The target was a protein known as Conserved domain protein.

Target sequence: MNNYNKNQELIRKYIRELIDDGLKQMKDYNLSEELYGIWLKYSQQVLEITTKDYNPAILLNYLSVVMSINPQLKPFQKIGICLDYLIGVLRII

Starting minibinder sequence: MSENKKEFLKTAAAYLKKIQEAIEDIEDNDGDDDYDIDKLKQIIILAEYILDILENDEDPDSKEVKELKKATKKVLKKAKKALKELEKK

The two are predicted to dock like this:
């Protein structure tokens, strides 16, 4: 396995682990705003590390999705919207 | 200019326009302060990311990059000012 394939596999692993964690948290319909905020900050950091040099528009579009989330939604619903985007990113990396 | 860079520049320009409109809506309307504070924080994160990419661009002297930097800095200053005013309440 060459270095490019190994690095891409590591990046996909981190994004997949982020998605898996979000899916677990999304099952809690009483998820707190604090826990959502911690996961959201982590998700932005993971995307920055993994996509900034590859395609910086990926994180930019994610931040726009987050900014557009209806603030009246419950945190578990907000994570669901974020996960839809992240799953799409995994398909193109 | 790579396709990814072209996509970023086009996307950034579009979002800066939307962000400025959102800041003006917050400034002009007496909405929910907690929601407006959260939205301004997210706007600042987005604008700071745009600026970081533009400041580290391979061709920092291009007219398009310079104009986007100026627009981003203006939006960021306005968003931070609005956030400080809301947090004083």

All structures and binding effects described here were computed rather than measured, and may be mistaken.

When A12->S/D52->K was introduced into the starting design, predicted binding improved. On the binder's second helix, D52 had formed a salt bridge with target K52 but also lay near the negative charge of target E48. Lysine exchanged this mixed arrangement for a salt bridge with E48, and binder Y49 gained contact with the same glutamate. Binder position 12 only grazed target L60 before and after, so the charge reversal seemed the likelier cause, although it was not tested alone. This candidate became the reference, the design on which further mutations were made and judged.

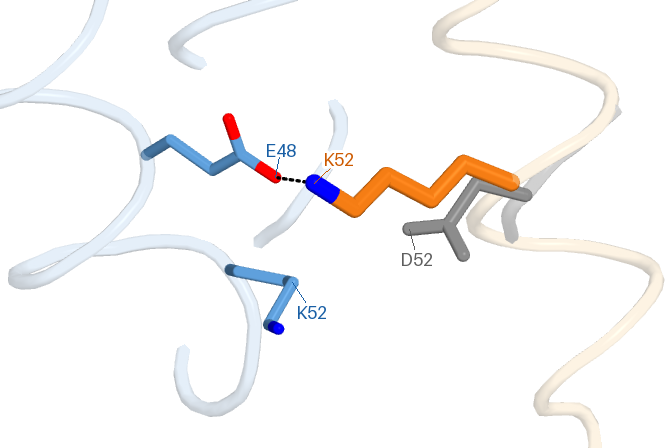
Binder D52->K beside target E48 and K52, with the old side chain in gray, the new one in orange and target residues in blue. Here and below, any dashes link polar atoms that lie close in one sampled model; some don't hold up in repeat predictions, and the text doesn't count them.

With Y35->V/Q42->N in place, the binder was predicted to roughly match the reference. Binder Y35, on the second helix, had rested against target loop residues P71 and Q72, hydrogen bonding to the latter. Valine reached only P71, while the shorter amide at binder position 42 still met target M67. The Q72 contact thus appeared dispensable, and the reference was unchanged.

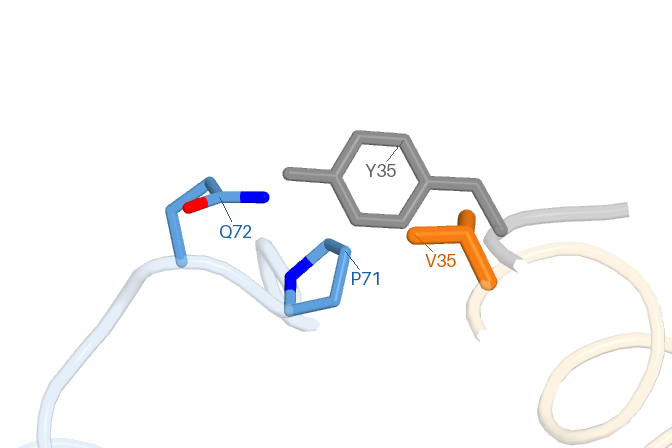
Binder Y35->V with target P71 and Q72.

The T11->I/I43->Q mutant was expected to bind far less avidly than the reference and was discarded. Binder position 11, on the first helix, stayed against target L60. Glutamine at position 43 leaned on target M67, which isoleucine had only brushed, while binder I19 lost M67 and binder Y15 gained a hydrogen bond to target S64. A polar group may have disturbed the packing around the methionine, but the two mutations were not separated.

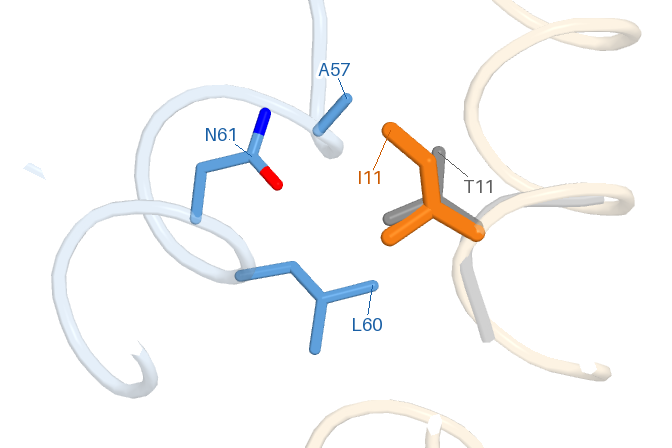
Binder T11->I with target A57, L60 and N61.

When T11->V/Y35->D was applied, modelled binding persisted almost unchanged, and the reference was kept. Valine, close to threonine in shape, preserved the contact with target L60. Aspartate at binder position 35 gave up target Q72 and scarcely reached P71, again suggesting that the tyrosine contributed little.

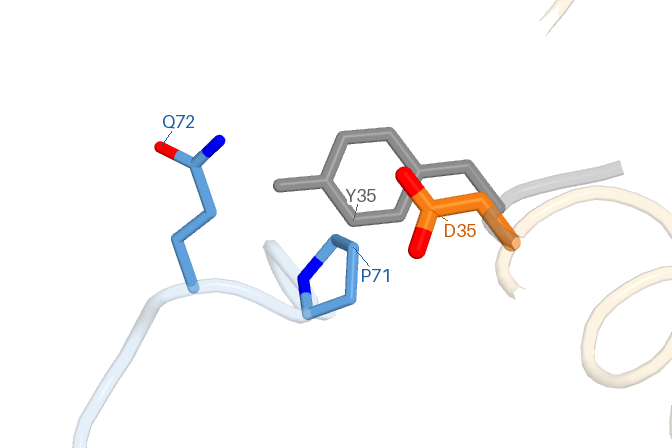
Binder Y35->D with target P71 and Q72.

Introducing Q42->F/Y49->I into the reference caused a steep decline in predicted binding, and the candidate was dropped. Binder Q42 had touched target M67, while Y49, also on the second helix, had lain against target E48, P56, L59, L60 and L63 and hydrogen bonded to the P56 backbone. The mutant could not be placed reliably, so its contacts were unknown. Loss of the tyrosine's ring and hydroxyl was a plausible cause, as was added bulk at position 42.

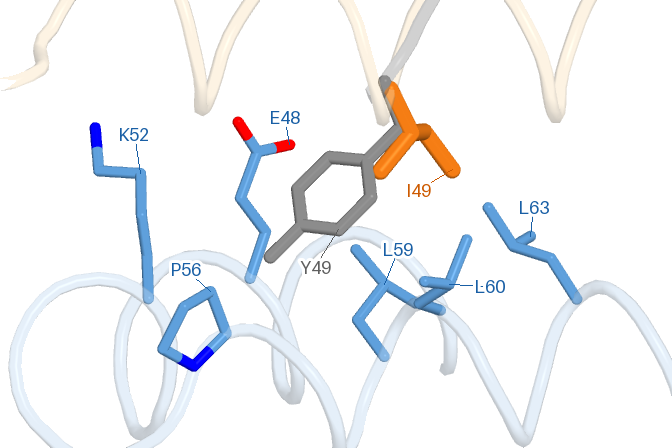
Binder Y49->I, overlaid on the reference pose, with target E48, K52, P56, L59, L60 and L63.

Carrying N4->K/I43->E, the binder fell far below the reference in predicted affinity and was set aside. Binder N4, early in the first helix, had hydrogen bonded to the backbone of target Y54. Lysine touched target Y54 and N55 but lacked that bond. Binder E43 pressed against target M67, and binder Y15 gained a hydrogen bond to target S64. Either the lost backbone bond or a charge beside the nonpolar methionine could have been costly.

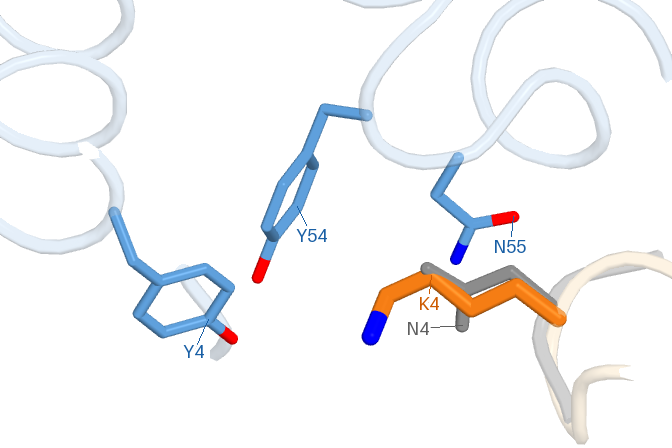
Binder N4->K with target Y4, Y54 and N55.

The Y15->F/Y49->S mutant was computed to bind much less avidly than the reference and went no further. Binder Y15, on the first helix, had covered target L60 and S64 and hydrogen bonded to target N61. No trustworthy arrangement emerged for the new complex. Phenylalanine lacked the hydroxyl for that bond, and serine was too small to replace the Y49 ring, so both mutations may have contributed.

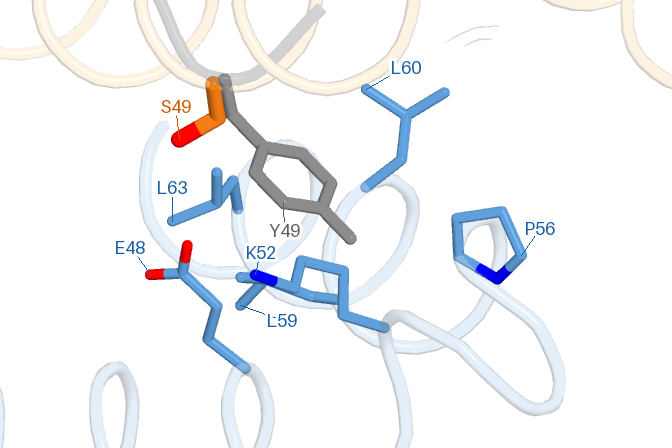
Binder Y49->S, overlaid on the reference pose, with target E48, K52, P56, L59, L60 and L63.

When T11->K/S12->F was applied, predicted association with the target weakened sharply, and neither mutation was kept. Binder T11 had sat against target L60, with S12 at that leucine's fringe. The mutant's position was uncertain, but a long charged chain and a large ring may have been hard to accommodate around this nonpolar residue.

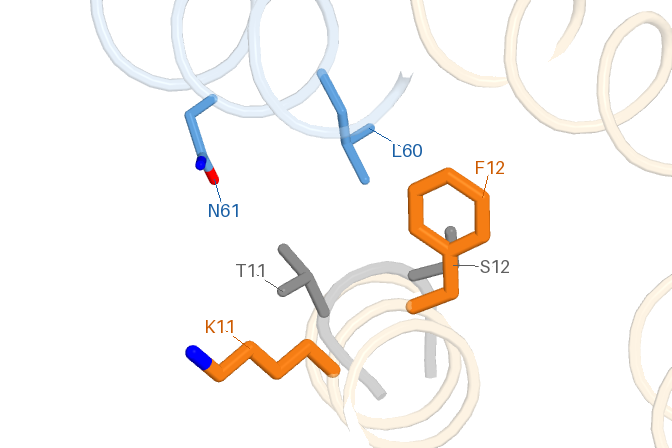
Binder T11->K/S12->F, overlaid on the reference pose, with target L60 and N61.

When Q42->S/L46->I was introduced, computed binding held about steady, leaving the reference in place. Serine maintained the contact with target M67. Binder L46, in the middle of the second helix, had spanned target L60, L63, S64 and M67. Isoleucine retained only L63 and M67, and binder I19 slipped away from M67. A nonpolar side chain of the same size apparently sufficed despite these losses.

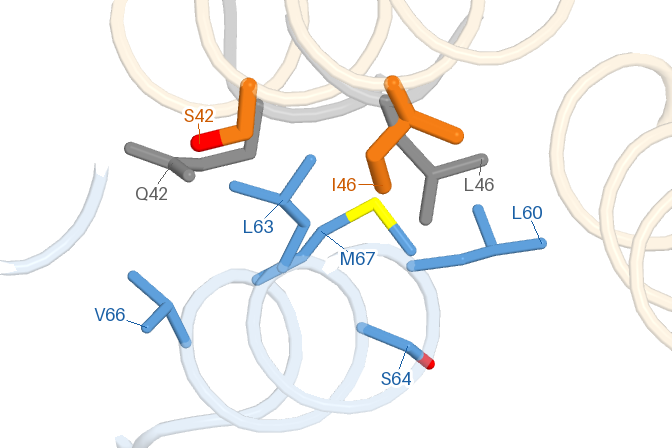
Binder Q42->S/L46->I with target L60, L63, S64, V66 and M67.

With F8->Y/L46->W in place, the binder was predicted to underperform the reference by a wide margin and was rejected. Binder F8, on the first helix, had nestled against target P56 and L60, and L46 also adjoined L60. The new contacts could not be established. Tyrosine may have brought a hydroxyl into nonpolar surroundings, and tryptophan may have overfilled the leucine's space.

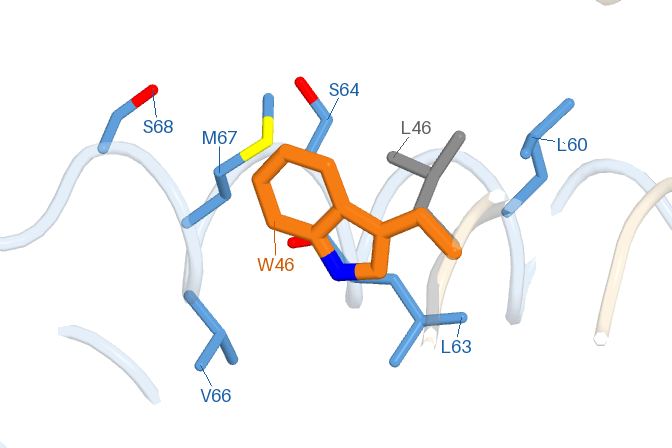
Binder L46->W, overlaid on the reference pose, with target L60, L63, S64, V66, M67 and S68.

The E7->R/Y15->D mutant was expected to hold the target far more weakly than the reference and was not retained. Binder E7 had contacted target A57, and Y15 had engaged target L60, N61 and S64. The mutant had no dependable binding geometry. Replacing a ring beside L60 with a short carboxylate seemed unfavorable, although the charge reversal at position 7 could not be excluded.

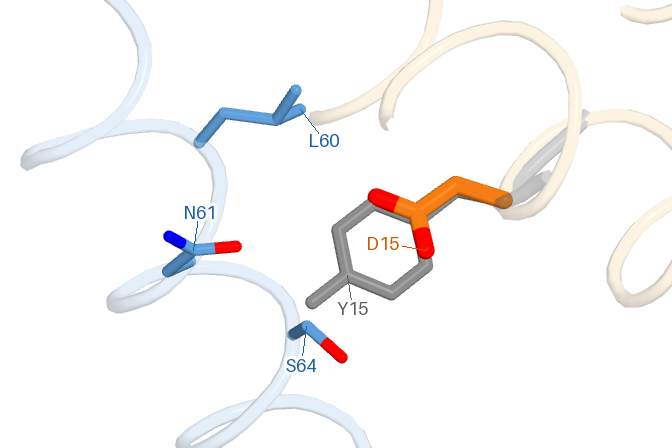
Binder Y15->D, overlaid on the reference pose, with target L60, N61 and S64.

Applying Y49->E/I53->Q greatly weakened modelled binding, so the reference stood. Binder I53, a helical turn beyond Y49, had lain against target K52 and P56. The calculation left the new interface unresolved, but both mutations put polar groups where largely nonpolar side chains had covered P56. The glutamate might also have been repelled by target E48.

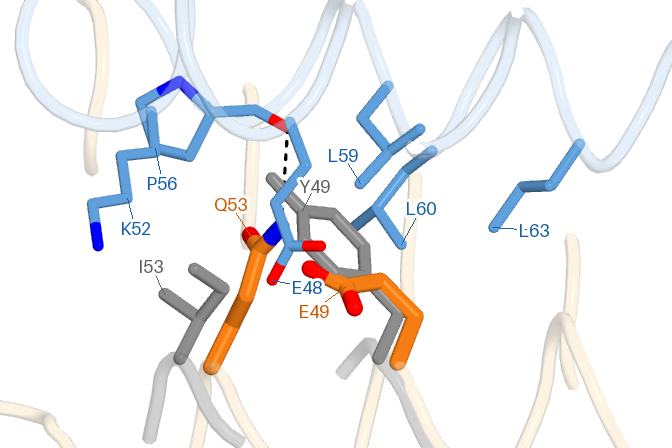
Binder Y49->E/I53->Q with target E48, K52, P56, L59, L60 and L63.

When I43->V/L46->V was introduced, predicted binding declined, and the candidate was passed over. Binder position 43 still only skimmed target M67, but V46 kept just target L63, losing L60, S64 and M67. Binder I19 also lost M67. New hydrogen bonds from binder E7 to target N55 and binder Y15 to target S64 evidently did not compensate. Since isoleucine had been tolerated at position 46, valine was perhaps too small, though the mutation at 43 may have shared the cost.

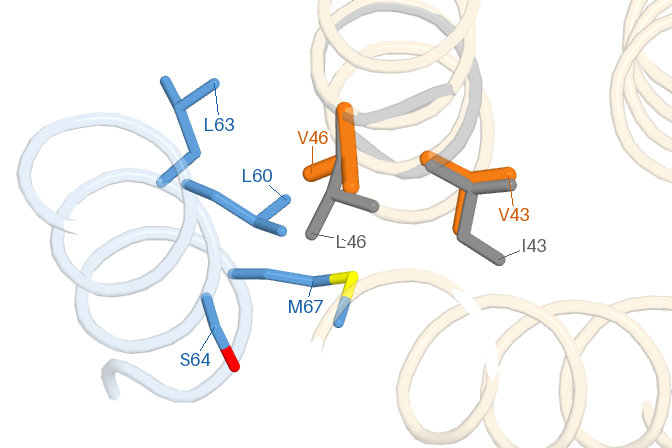
Binder I43->V/L46->V with target L60, L63, S64 and M67.

With N4->E/Y49->D in place, the binder trailed far behind the reference in computed affinity and was abandoned. Binder N4 and Y49 had hydrogen bonded to the target backbone at Y54 and P56, respectively. The mutant's placement was too doubtful to interpret, but charged carboxylates could not have served as hydrogen bond donors, and aspartate offered little of tyrosine's nonpolar surface.

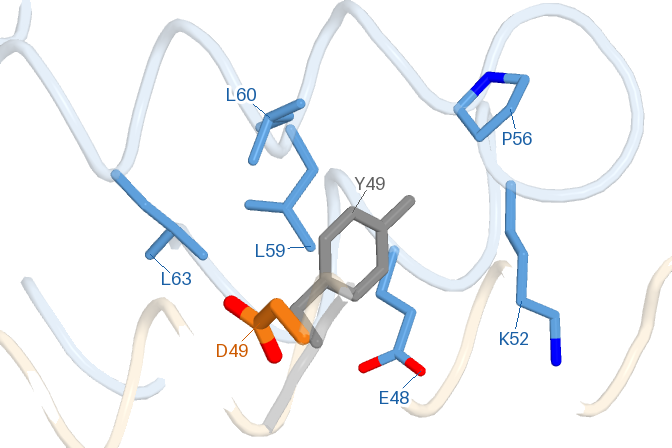
Binder Y49->D, overlaid on the reference pose, with target E48, K52, P56, L59, L60 and L63.

The F8->L/D38->F mutant was predicted to bind far less tightly than the reference and was not adopted. Leucine at binder position 8 kept target P56 but traded L60 for A57. On the second helix, binder D38 had lacked a steady partner, whereas F38 met target Y36. Binder Q42 gained target V66 and a hydrogen bond to Q44, and binder Y15 settled against target N61. However, binder N4 and E7 lost their hold on target Y54, N55 and A57, suggesting that new contacts at one end came at the expense of the other.

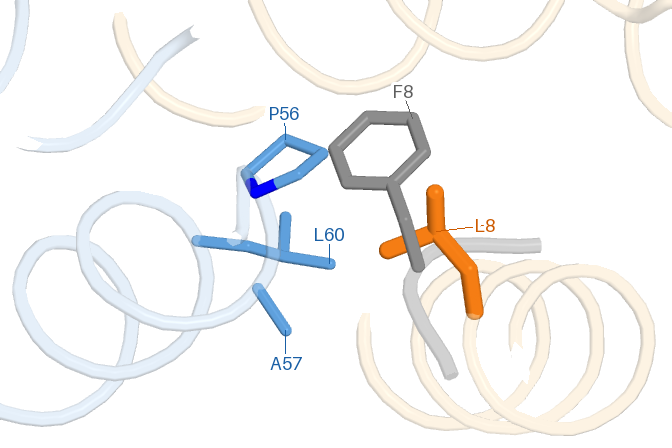
Binder F8->L with target P56, A57 and L60.

When F8->Y/Y35->M was applied, the predicted interaction weakened severely, and the reference remained. Whether binder position 8 still met target P56 and L60, or position 35 the target loop, could not be determined. Because position 35 had tolerated valine and aspartate, suspicion fell on the added hydroxyl at position 8, though that mutation was never tested alone.

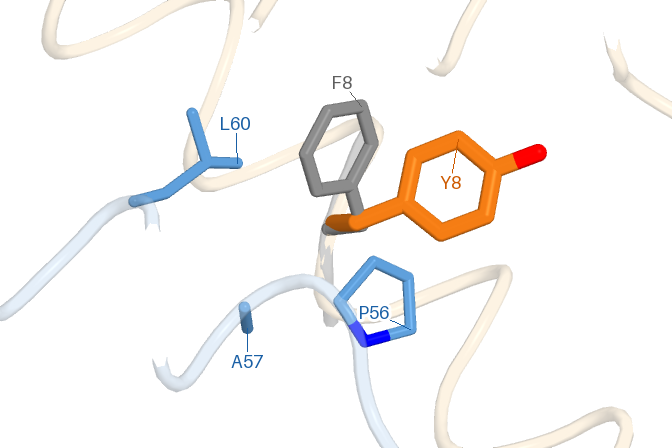
Binder F8->Y with target P56, A57 and L60.

Once I19->P/L46->F was introduced, computed binding fell steeply, and the pair was discarded. Binder P19 still touched target M67, and F46 kept target L60, L63 and M67 while losing S64. Contacts even appeared between binder Y15 and target N61 and between binder Q42 and target V66, and binder K39 hydrogen bonded to the M67 backbone. These contacts did not explain the decline. Proline may have destabilized the first helix, or phenylalanine may have strained the fit.

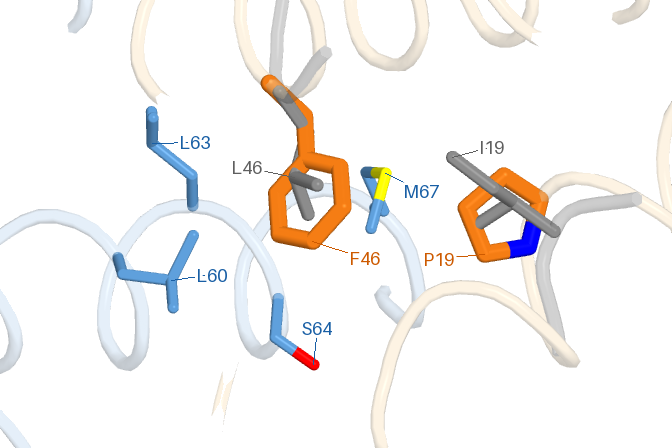
Binder I19->P/L46->F with target L60, L63, S64 and M67.

With D38->E/Q42->N in place, the binder was predicted to outperform the reference and replaced it. Where binder D38 had made no lasting contact, the longer glutamate reached target P71 and formed a salt bridge with target K78, despite lying near the like charge of target E33. Binder N42 kept target M67, binder K39 gained target P71, and binder I43 settled onto M67, while binder L46 lost target S64. Q42->N had appeared earlier in a neutral pair, which pointed to the glutamate's reach without proving it responsible.

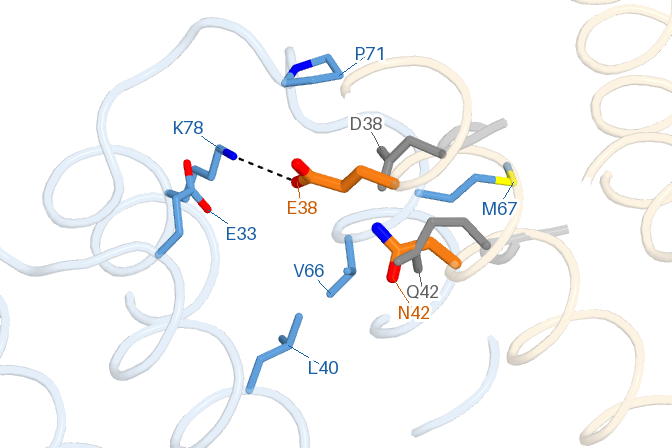
Binder D38->E/Q42->N with target E33, L40, V66, M67, P71 and K78.

The best design overall thus carried A12->S/D38->E/Q42->N/D52->K and was predicted to bind far better than the starting design.

Final sequence: MSENKKEFLKTSAAYLKKIQEAIEDIEDNDGDDDYDIEKLKNIIILAEYILKILENDEDPDSKEVKELKKATKKVLKKAKKALKELEKK

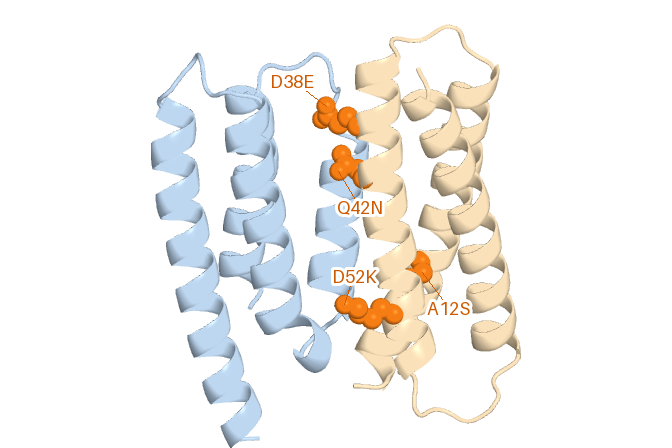
The whole final complex, with the target in pale blue, the binder in pale orange and side chains that differ from the start as orange spheres.

The predictions favored a binder whose first two helices covered the target's nonpolar strip of P56, L59, L60, L63 and M67. Aromatic side chains at binder F8, Y15 and Y49 appeared to carry this interface, with the tyrosines also hydrogen bonding to target N61 and the P56 backbone. Leucine or isoleucine suited binder position 46, supported by nonpolar I19, I43, I45, I50 and I53. Threonine or valine fitted position 11, and N4 supplied a hydrogen bond to the backbone of target Y54.

At the edges, the predictions favored complementary charges, with binder K52 facing target E48 and binder E38 reaching target K78. Binder position 35 accepted valine or aspartate, and position 42 accepted smaller polar residues. Designs fared poorly when they replaced F8, Y15 or Y49, made position 43 or 53 polar, enlarged or shrank position 46, crowded positions 11 and 12, or put proline in the first helix. Because every candidate carried two mutations, these preferences remained inferences about the individual positions.